# Shaping a nanobody interface against an ImmA/IrrE peptidase

The target is an ImmA/IrrE family metallo-endopeptidase from Eubacteriales, possibly a single domain of it. Its site is mostly helical, with a few loop residues.

Target sequence: MNSDVTIIQSRFHYTEKAYVPNTSNIVVIIDELIKLMEPYFHKQAPTFRLINDIRFEHPETASTYDKIHICCMDTSWSQIAYQFSHEFCHLLIGNPVPQKMRWFEESICELSSLFFMEQLAIVWAKSGILGHPEYAGSFISYCDNRMNSVSNLQNLLDVSDPSSNIWVHAVSECYDRNFNLQIAKLLLPIFRKYPALWETVPLLSRLPEDERSLTRYLSYWSILSGESFRQPFVELAETLHCSI

Starting nanobody: QVQLVESGGGSVQAGGSLRLSCAASGYTFGTKYVGWFRQAPGKEREGVAALFKSIDKIYYADSVKGRFTVSLDNAKNTVYLQMNSLKPEDTALYYCAALKNDGGGGGDPDELYYWGQGTQVTVSA

A computational model predicts the structures and judges the binding changes, so neither is measured. Residues are numbered sequentially along each chain. Each step mutates the template, meaning the best nanobody so far.

## CDR2 and CDR3 on the helical face

Step 1 makes S54L in CDR2, where serine hydrogen-bonds to target D144. If this is the only change, does predicted binding stay the same?

Prediction: No, it increases, and S54L enters the template. Leucine rests against target I140, S141 and D144, and this broader packing probably outweighs the lost hydrogen bond.

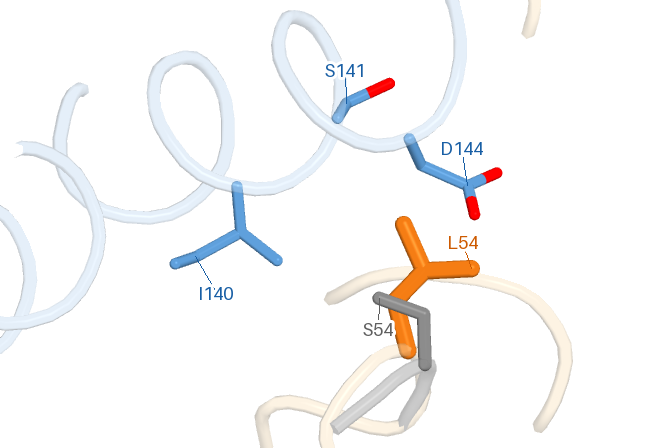
S54L is shown with the old side chain gray, the new one orange, and target I140, S141 and D144 blue. In every panel, a dashed line is a polar contact in that particular model; the description keeps to bonds found in a majority of the models.

Step 2 makes Y33N+P109V+Y113H. Binder Y33 meets target E134 and G137, while binder P109 meets target T75, W77 and Y135. Binder Y113 lies against target E134 and Y135 and hydrogen-bonds to E134 and S138. Is modelled binding stronger or weaker?

Prediction: Much weaker. No reliable pose emerges, and the three effects cannot be separated.

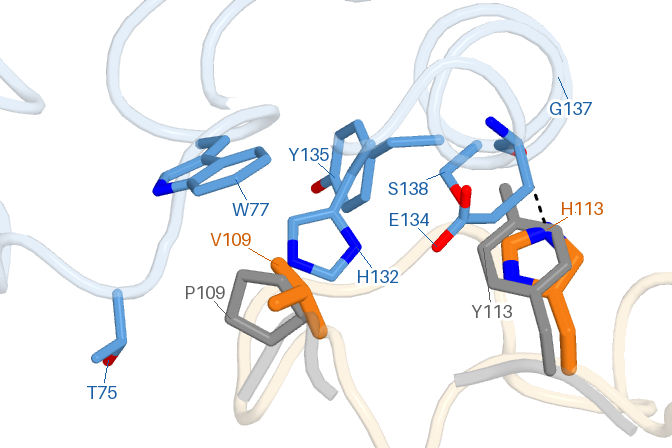
Y113H and P109V appear with target W77, E134, Y135 and S138.

Step 3 makes L54K, replacing the leucine against target I140, S141 and D144. Is this variant expected to bind at least as well as the template?

Prediction: No, it falls far short, with no dependable pose. Lysine could in principle pair with target D144, but its charge may be poorly tolerated beside the nonpolar I140.

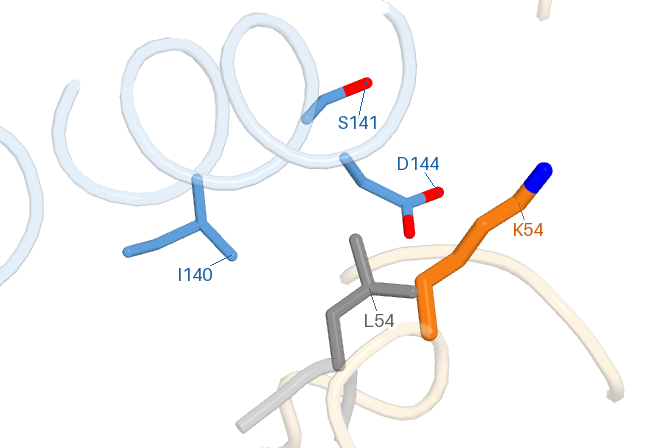
L54K appears with target I140, S141 and D144.

Step 4 makes A50I+G104K+Y113K. Binder A50 grazes target A125, and binder G104 grazes target S138, S141, Y142 and N145. The tyrosine holds target E134, Y135 and S138. Does computed binding hold steady?

Prediction: No, it drops sharply. Binder I50 packs against target A125 and binder K104 makes only glancing contact, while K113 keeps just target E134. Other contacts shift both ways. Losing the tyrosine's hydrogen bonds is a plausible cause, though it is not isolated.

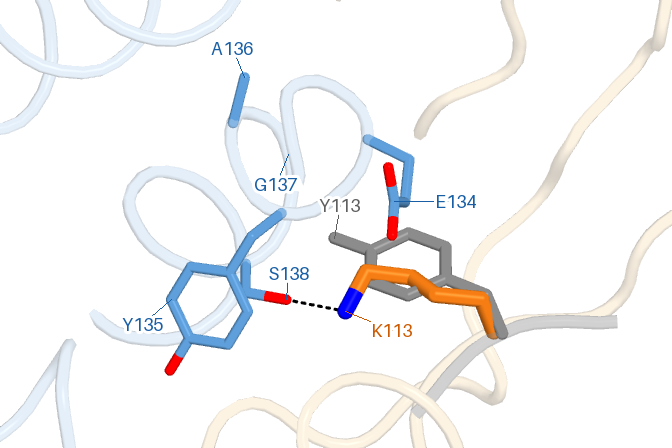
Y113K appears with target E134, Y135, G137 and S138.

## Around the target's aromatic patch and neighbouring loop

Step 5 makes L112Y in CDR3, where leucine leans on target Y135. Which word fits the predicted binding, stronger or weaker?

Prediction: Weaker, by a wide margin. The model cannot place the variant reliably, perhaps because a larger, rigid ring does not fit the leucine's space.

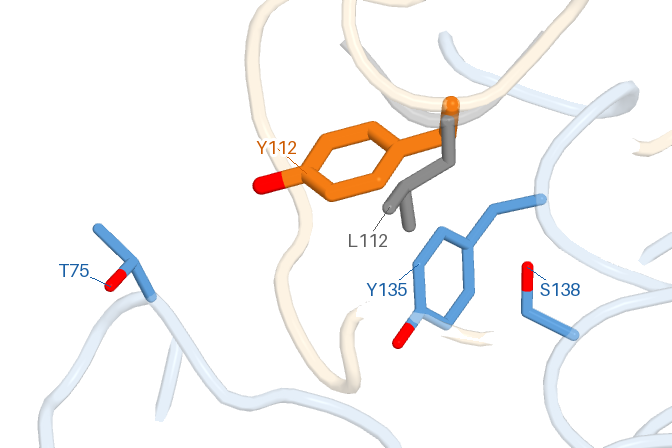
L112Y appears with target T75, Y135 and S138.

Step 6 makes G105Y+G107T+P109A. The first glycine brushes target Y142 and N145, the second brushes target T75, and the proline sits against target T75, W77 and Y135. Does modelled binding reach the template's level?

Prediction: No, it is far below. The new tyrosine meets target Y142 and the threonine meets target W77, but alanine only grazes target E134. The added contacts may not make up for the proline's packing and rigidity.

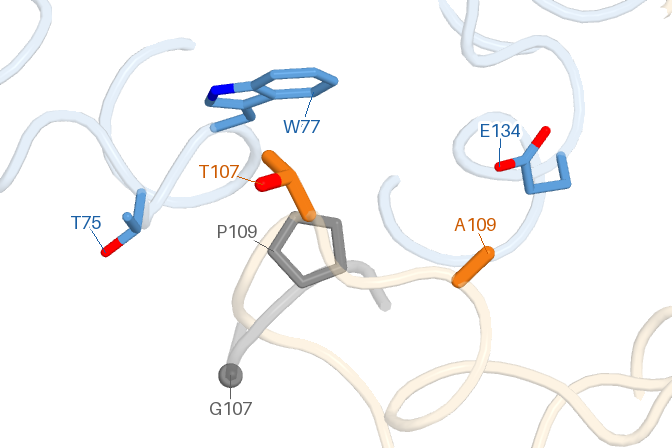
P109A and G107T appear with target T75, W77 and E134, with the old binder laid onto the new pose.

Step 7 makes Y33W+L54I+P109E. The tyrosine touches target E134 and G137, the leucine target I140, S141 and D144, and the proline target T75, W77 and Y135. Is predicted binding unchanged?

Prediction: No, it decreases greatly, leaving no trustworthy pose. A charge against the aromatic patch could be costly, but either other mutation may contribute.

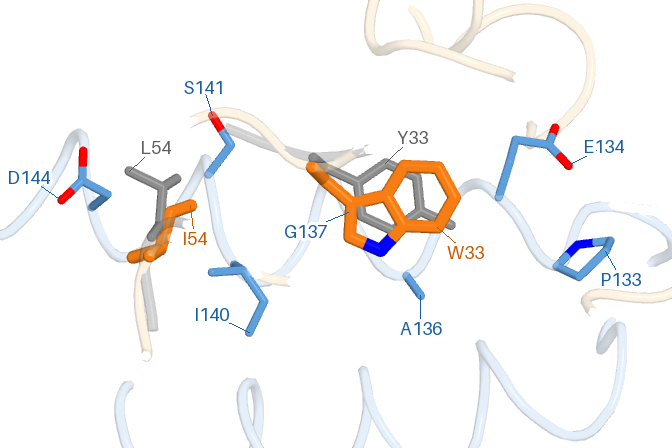
L54I and Y33W are laid onto the earlier pose beside target E134, G137, I140 and D144.

Step 8 makes G106R at a CDR3 glycine that skims target S76. Is computed binding stronger or weaker?

Prediction: Neither; it is about equal, so the template keeps glycine. Arginine packs against target Q79 and its backbone hydrogen-bonds to target S76. These added contacts do not explain the tie.

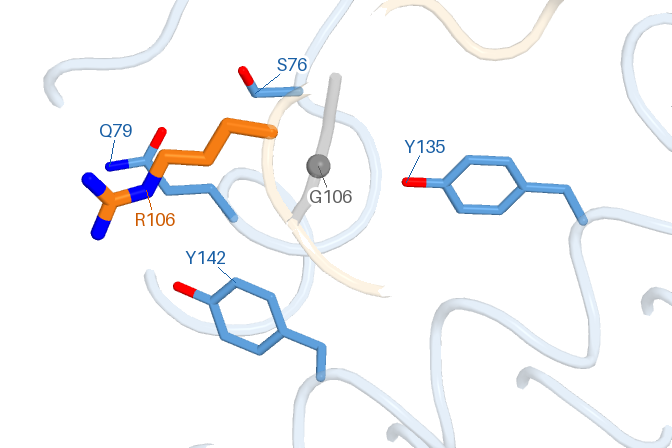
G106R appears with target S76, Q79, Y135 and Y142.

Step 9 makes Y33I+G107L+Y113K. Binder Y33 rests on target E134 and G137, the glycine skims target T75, and binder Y113 holds target E134, Y135 and S138. Is the variant expected to match the template or better?

Prediction: No, it misses by far. Its pose is uncertain, though removing two interface tyrosines is a likely burden.

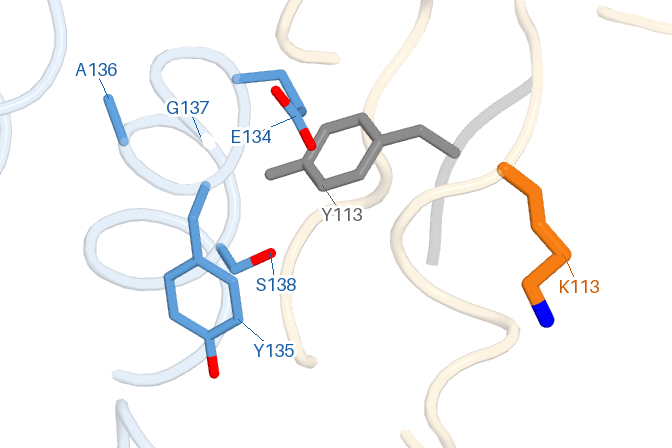
Y113K is laid onto the earlier pose beside target E134, Y135 and S138.

## The interface rim and the CDR3 loop

Step 10 makes F29L+K57R+N101D, one mutation in each CDR. None of the old residues touches the target steadily. Does modelled binding remain the same?

Prediction: No, it increases, and all three join the template. Binder R57 and F52 now pack against target I122, and binder Y113 gains a hydrogen bond to the backbone of target G137. Arginine may help directly and the others through loop shape, but no single mutation can take the credit.

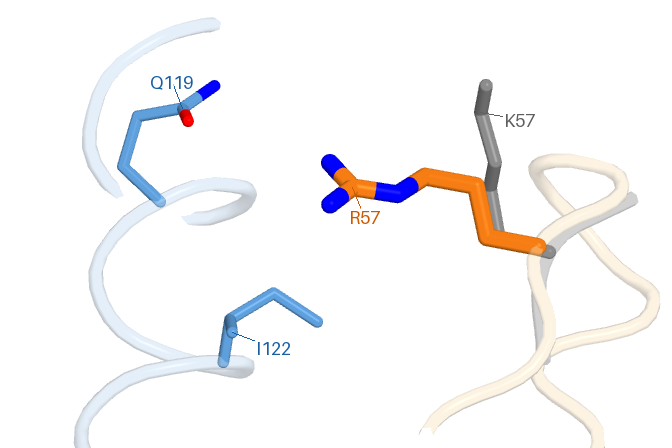
K57R appears with target Q119 and I122.

Step 11 makes P109W, where proline now lies against target W77 and Y135. Is predicted binding stronger or weaker?

Prediction: Far weaker. Tryptophan keeps both partners and adds packing and a hydrogen bond with target H132. However, binder D110 loses its bond to that histidine, and binder Y113 its bond to target G137. The bulky ring probably unsettles its neighbours.

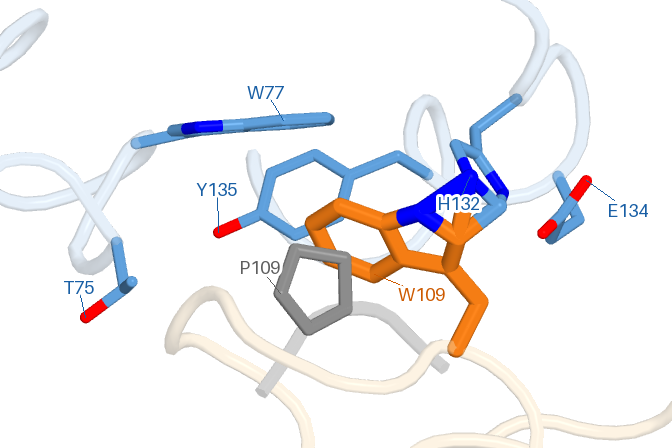
P109W appears with target W77, H132 and Y135.

Step 12 makes R57V+L99P+G107P. The arginine rests on target I122, the leucine grazes target G137, S138 and S141, and the glycine grazes target T75. Does computed binding clear the bar the template sets?

Prediction: No, it falls far short, without a reliable pose. Proline restricts the backbone, so adding two may distort CDR3, and losing the arginine could also matter.

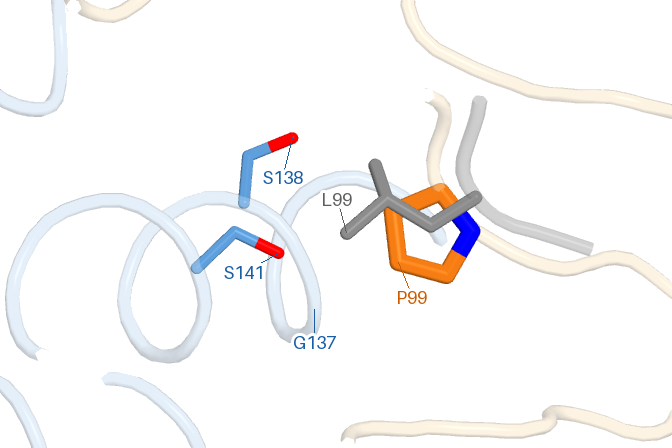
L99P appears with target G137, S138 and S141.

Step 13 makes Y33P+G104N+L112F. The tyrosine meets target G137, the glycine skims target S138, S141, Y142 and N145, and the leucine meets target Y135. Does predicted binding stay level?

Prediction: No, it falls steeply, and the pose is unresolved. A ring at binder position 112 may again crowd the interface, although the other mutations cloud that reading.

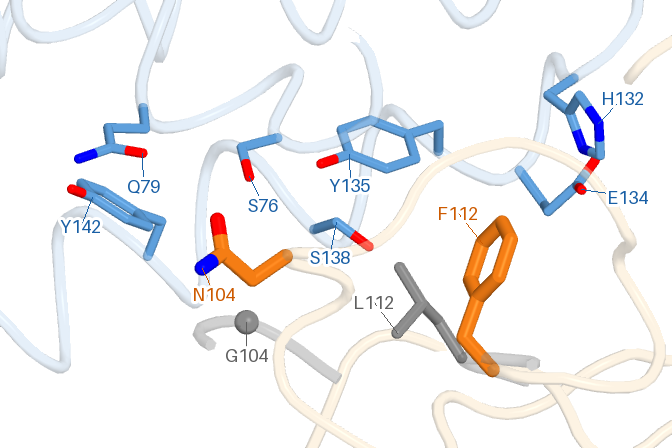
G104N and L112F are laid onto the earlier pose beside target Y135, S138 and Y142.

Step 14 makes G106L, at a glycine with no steady target contact in this template. Is modelled binding stronger or weaker?

Prediction: Stronger, and G106L is carried forward. Leucine packs against target Q79 and its backbone hydrogen-bonds to target S76. Arginine makes the same contacts in step 8, so these alone do not explain the gain. An uncharged, less flexible side chain may settle here more cheaply, but the template also differs between the two steps.

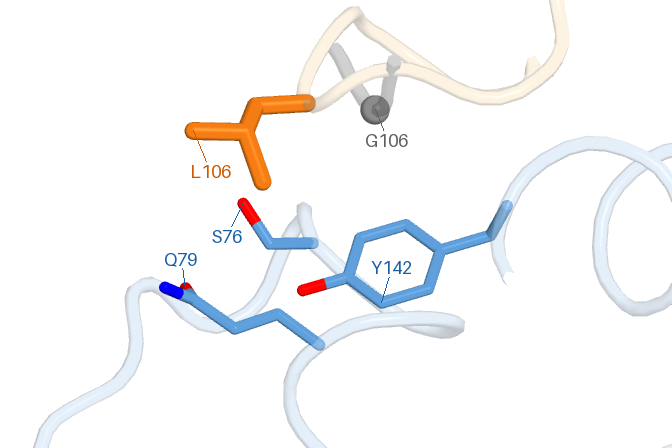
G106L appears with target S76, Q79 and Y142.

## The target surface from H132 to N145

Step 15 makes L54N+D110S+Y113F. The leucine covers target I140, S141 and D144, and the aspartate hydrogen-bonds to target H132. The tyrosine lies on target E134 and Y135 and bonds to E134, G137 and S138. Is the variant expected to be at least as good as the template?

Prediction: No, it is far worse. Asparagine keeps target I140 and hydrogen-bonds to D144, but serine only brushes target H132. Phenylalanine retains the ring's packing without the hydrogen bonds. Binder D62 also loses its salt bridge to target K126, and binder G103 its bond to target S138. The thinner polar network probably contributes.

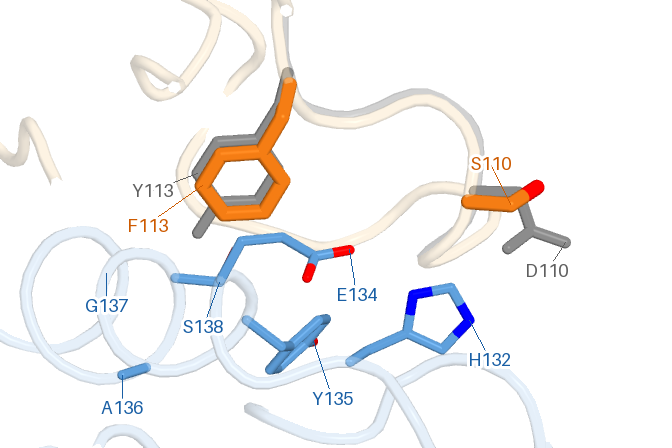
Y113F and D110S appear with target H132, E134, Y135, G137 and S138.

Step 16 makes Y33P+G104A+G107A. The tyrosine rests on target G137, the first glycine skims target S138, S141, Y142 and N145, and the second skims target T75. Does computed binding remain the same?

Prediction: No, it decreases greatly, with no credible pose. Proline may disturb CDR1, or CDR3 may need the backbone freedom of glycine.

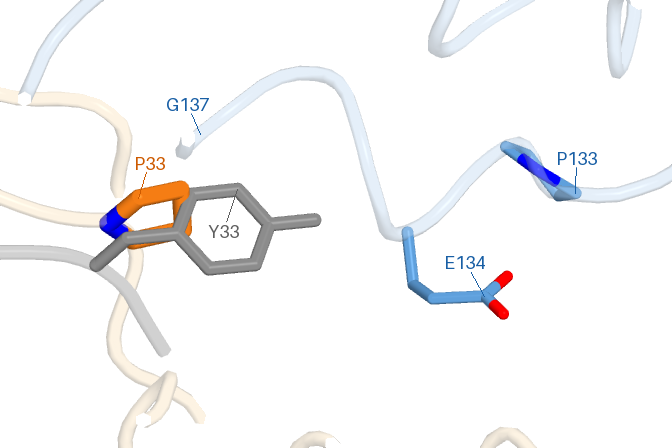
Y33P appears with target P133, E134 and G137.

## The whole interface

The best design carries F29L+S54L+K57R+N101D+G106L. It is predicted to bind far better than the start, with a confidently modelled interface.

Final sequence: QVQLVESGGGSVQAGGSLRLSCAASGYTLGTKYVGWFRQAPGKEREGVAALFKLIDRIYYADSVKGRFTVSLDNAKNTVYLQMNSLKPEDTALYYCAALKDDGGGLGDPDELYYWGQGTQVTVSA

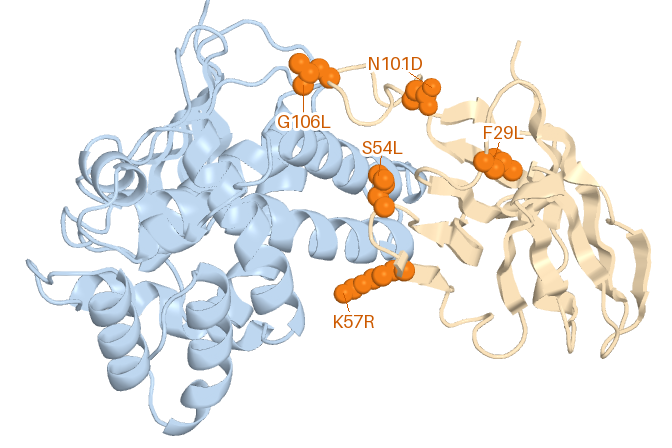
The final complex shows the target in pale blue, the binder in pale orange, and side chains that differ from the start as orange spheres.

The predictions favor keeping the binder's CDR3 core: compact P109 against target W77 and Y135, aliphatic L112 against target Y135, and D110 bonded to target H132. Binder Y113 supplies both ring packing and hydrogen bonds around target E134 and S138, and binder Y33 covers target G137. Support for D110 and both binder tyrosines is less direct, since they change only alongside other mutations.

Around that core, the predictions favor leucine at binder position 54, facing target I140, and at binder position 106, facing target Q79. F29L+K57R+N101D is supported only as a set. They argue against lysine at 54, bulky rings at 109 or 112 and, more tentatively, new prolines in the binder's loops. This target appears to want added nonpolar packing that leaves the central fit and its hydrogen bonds intact.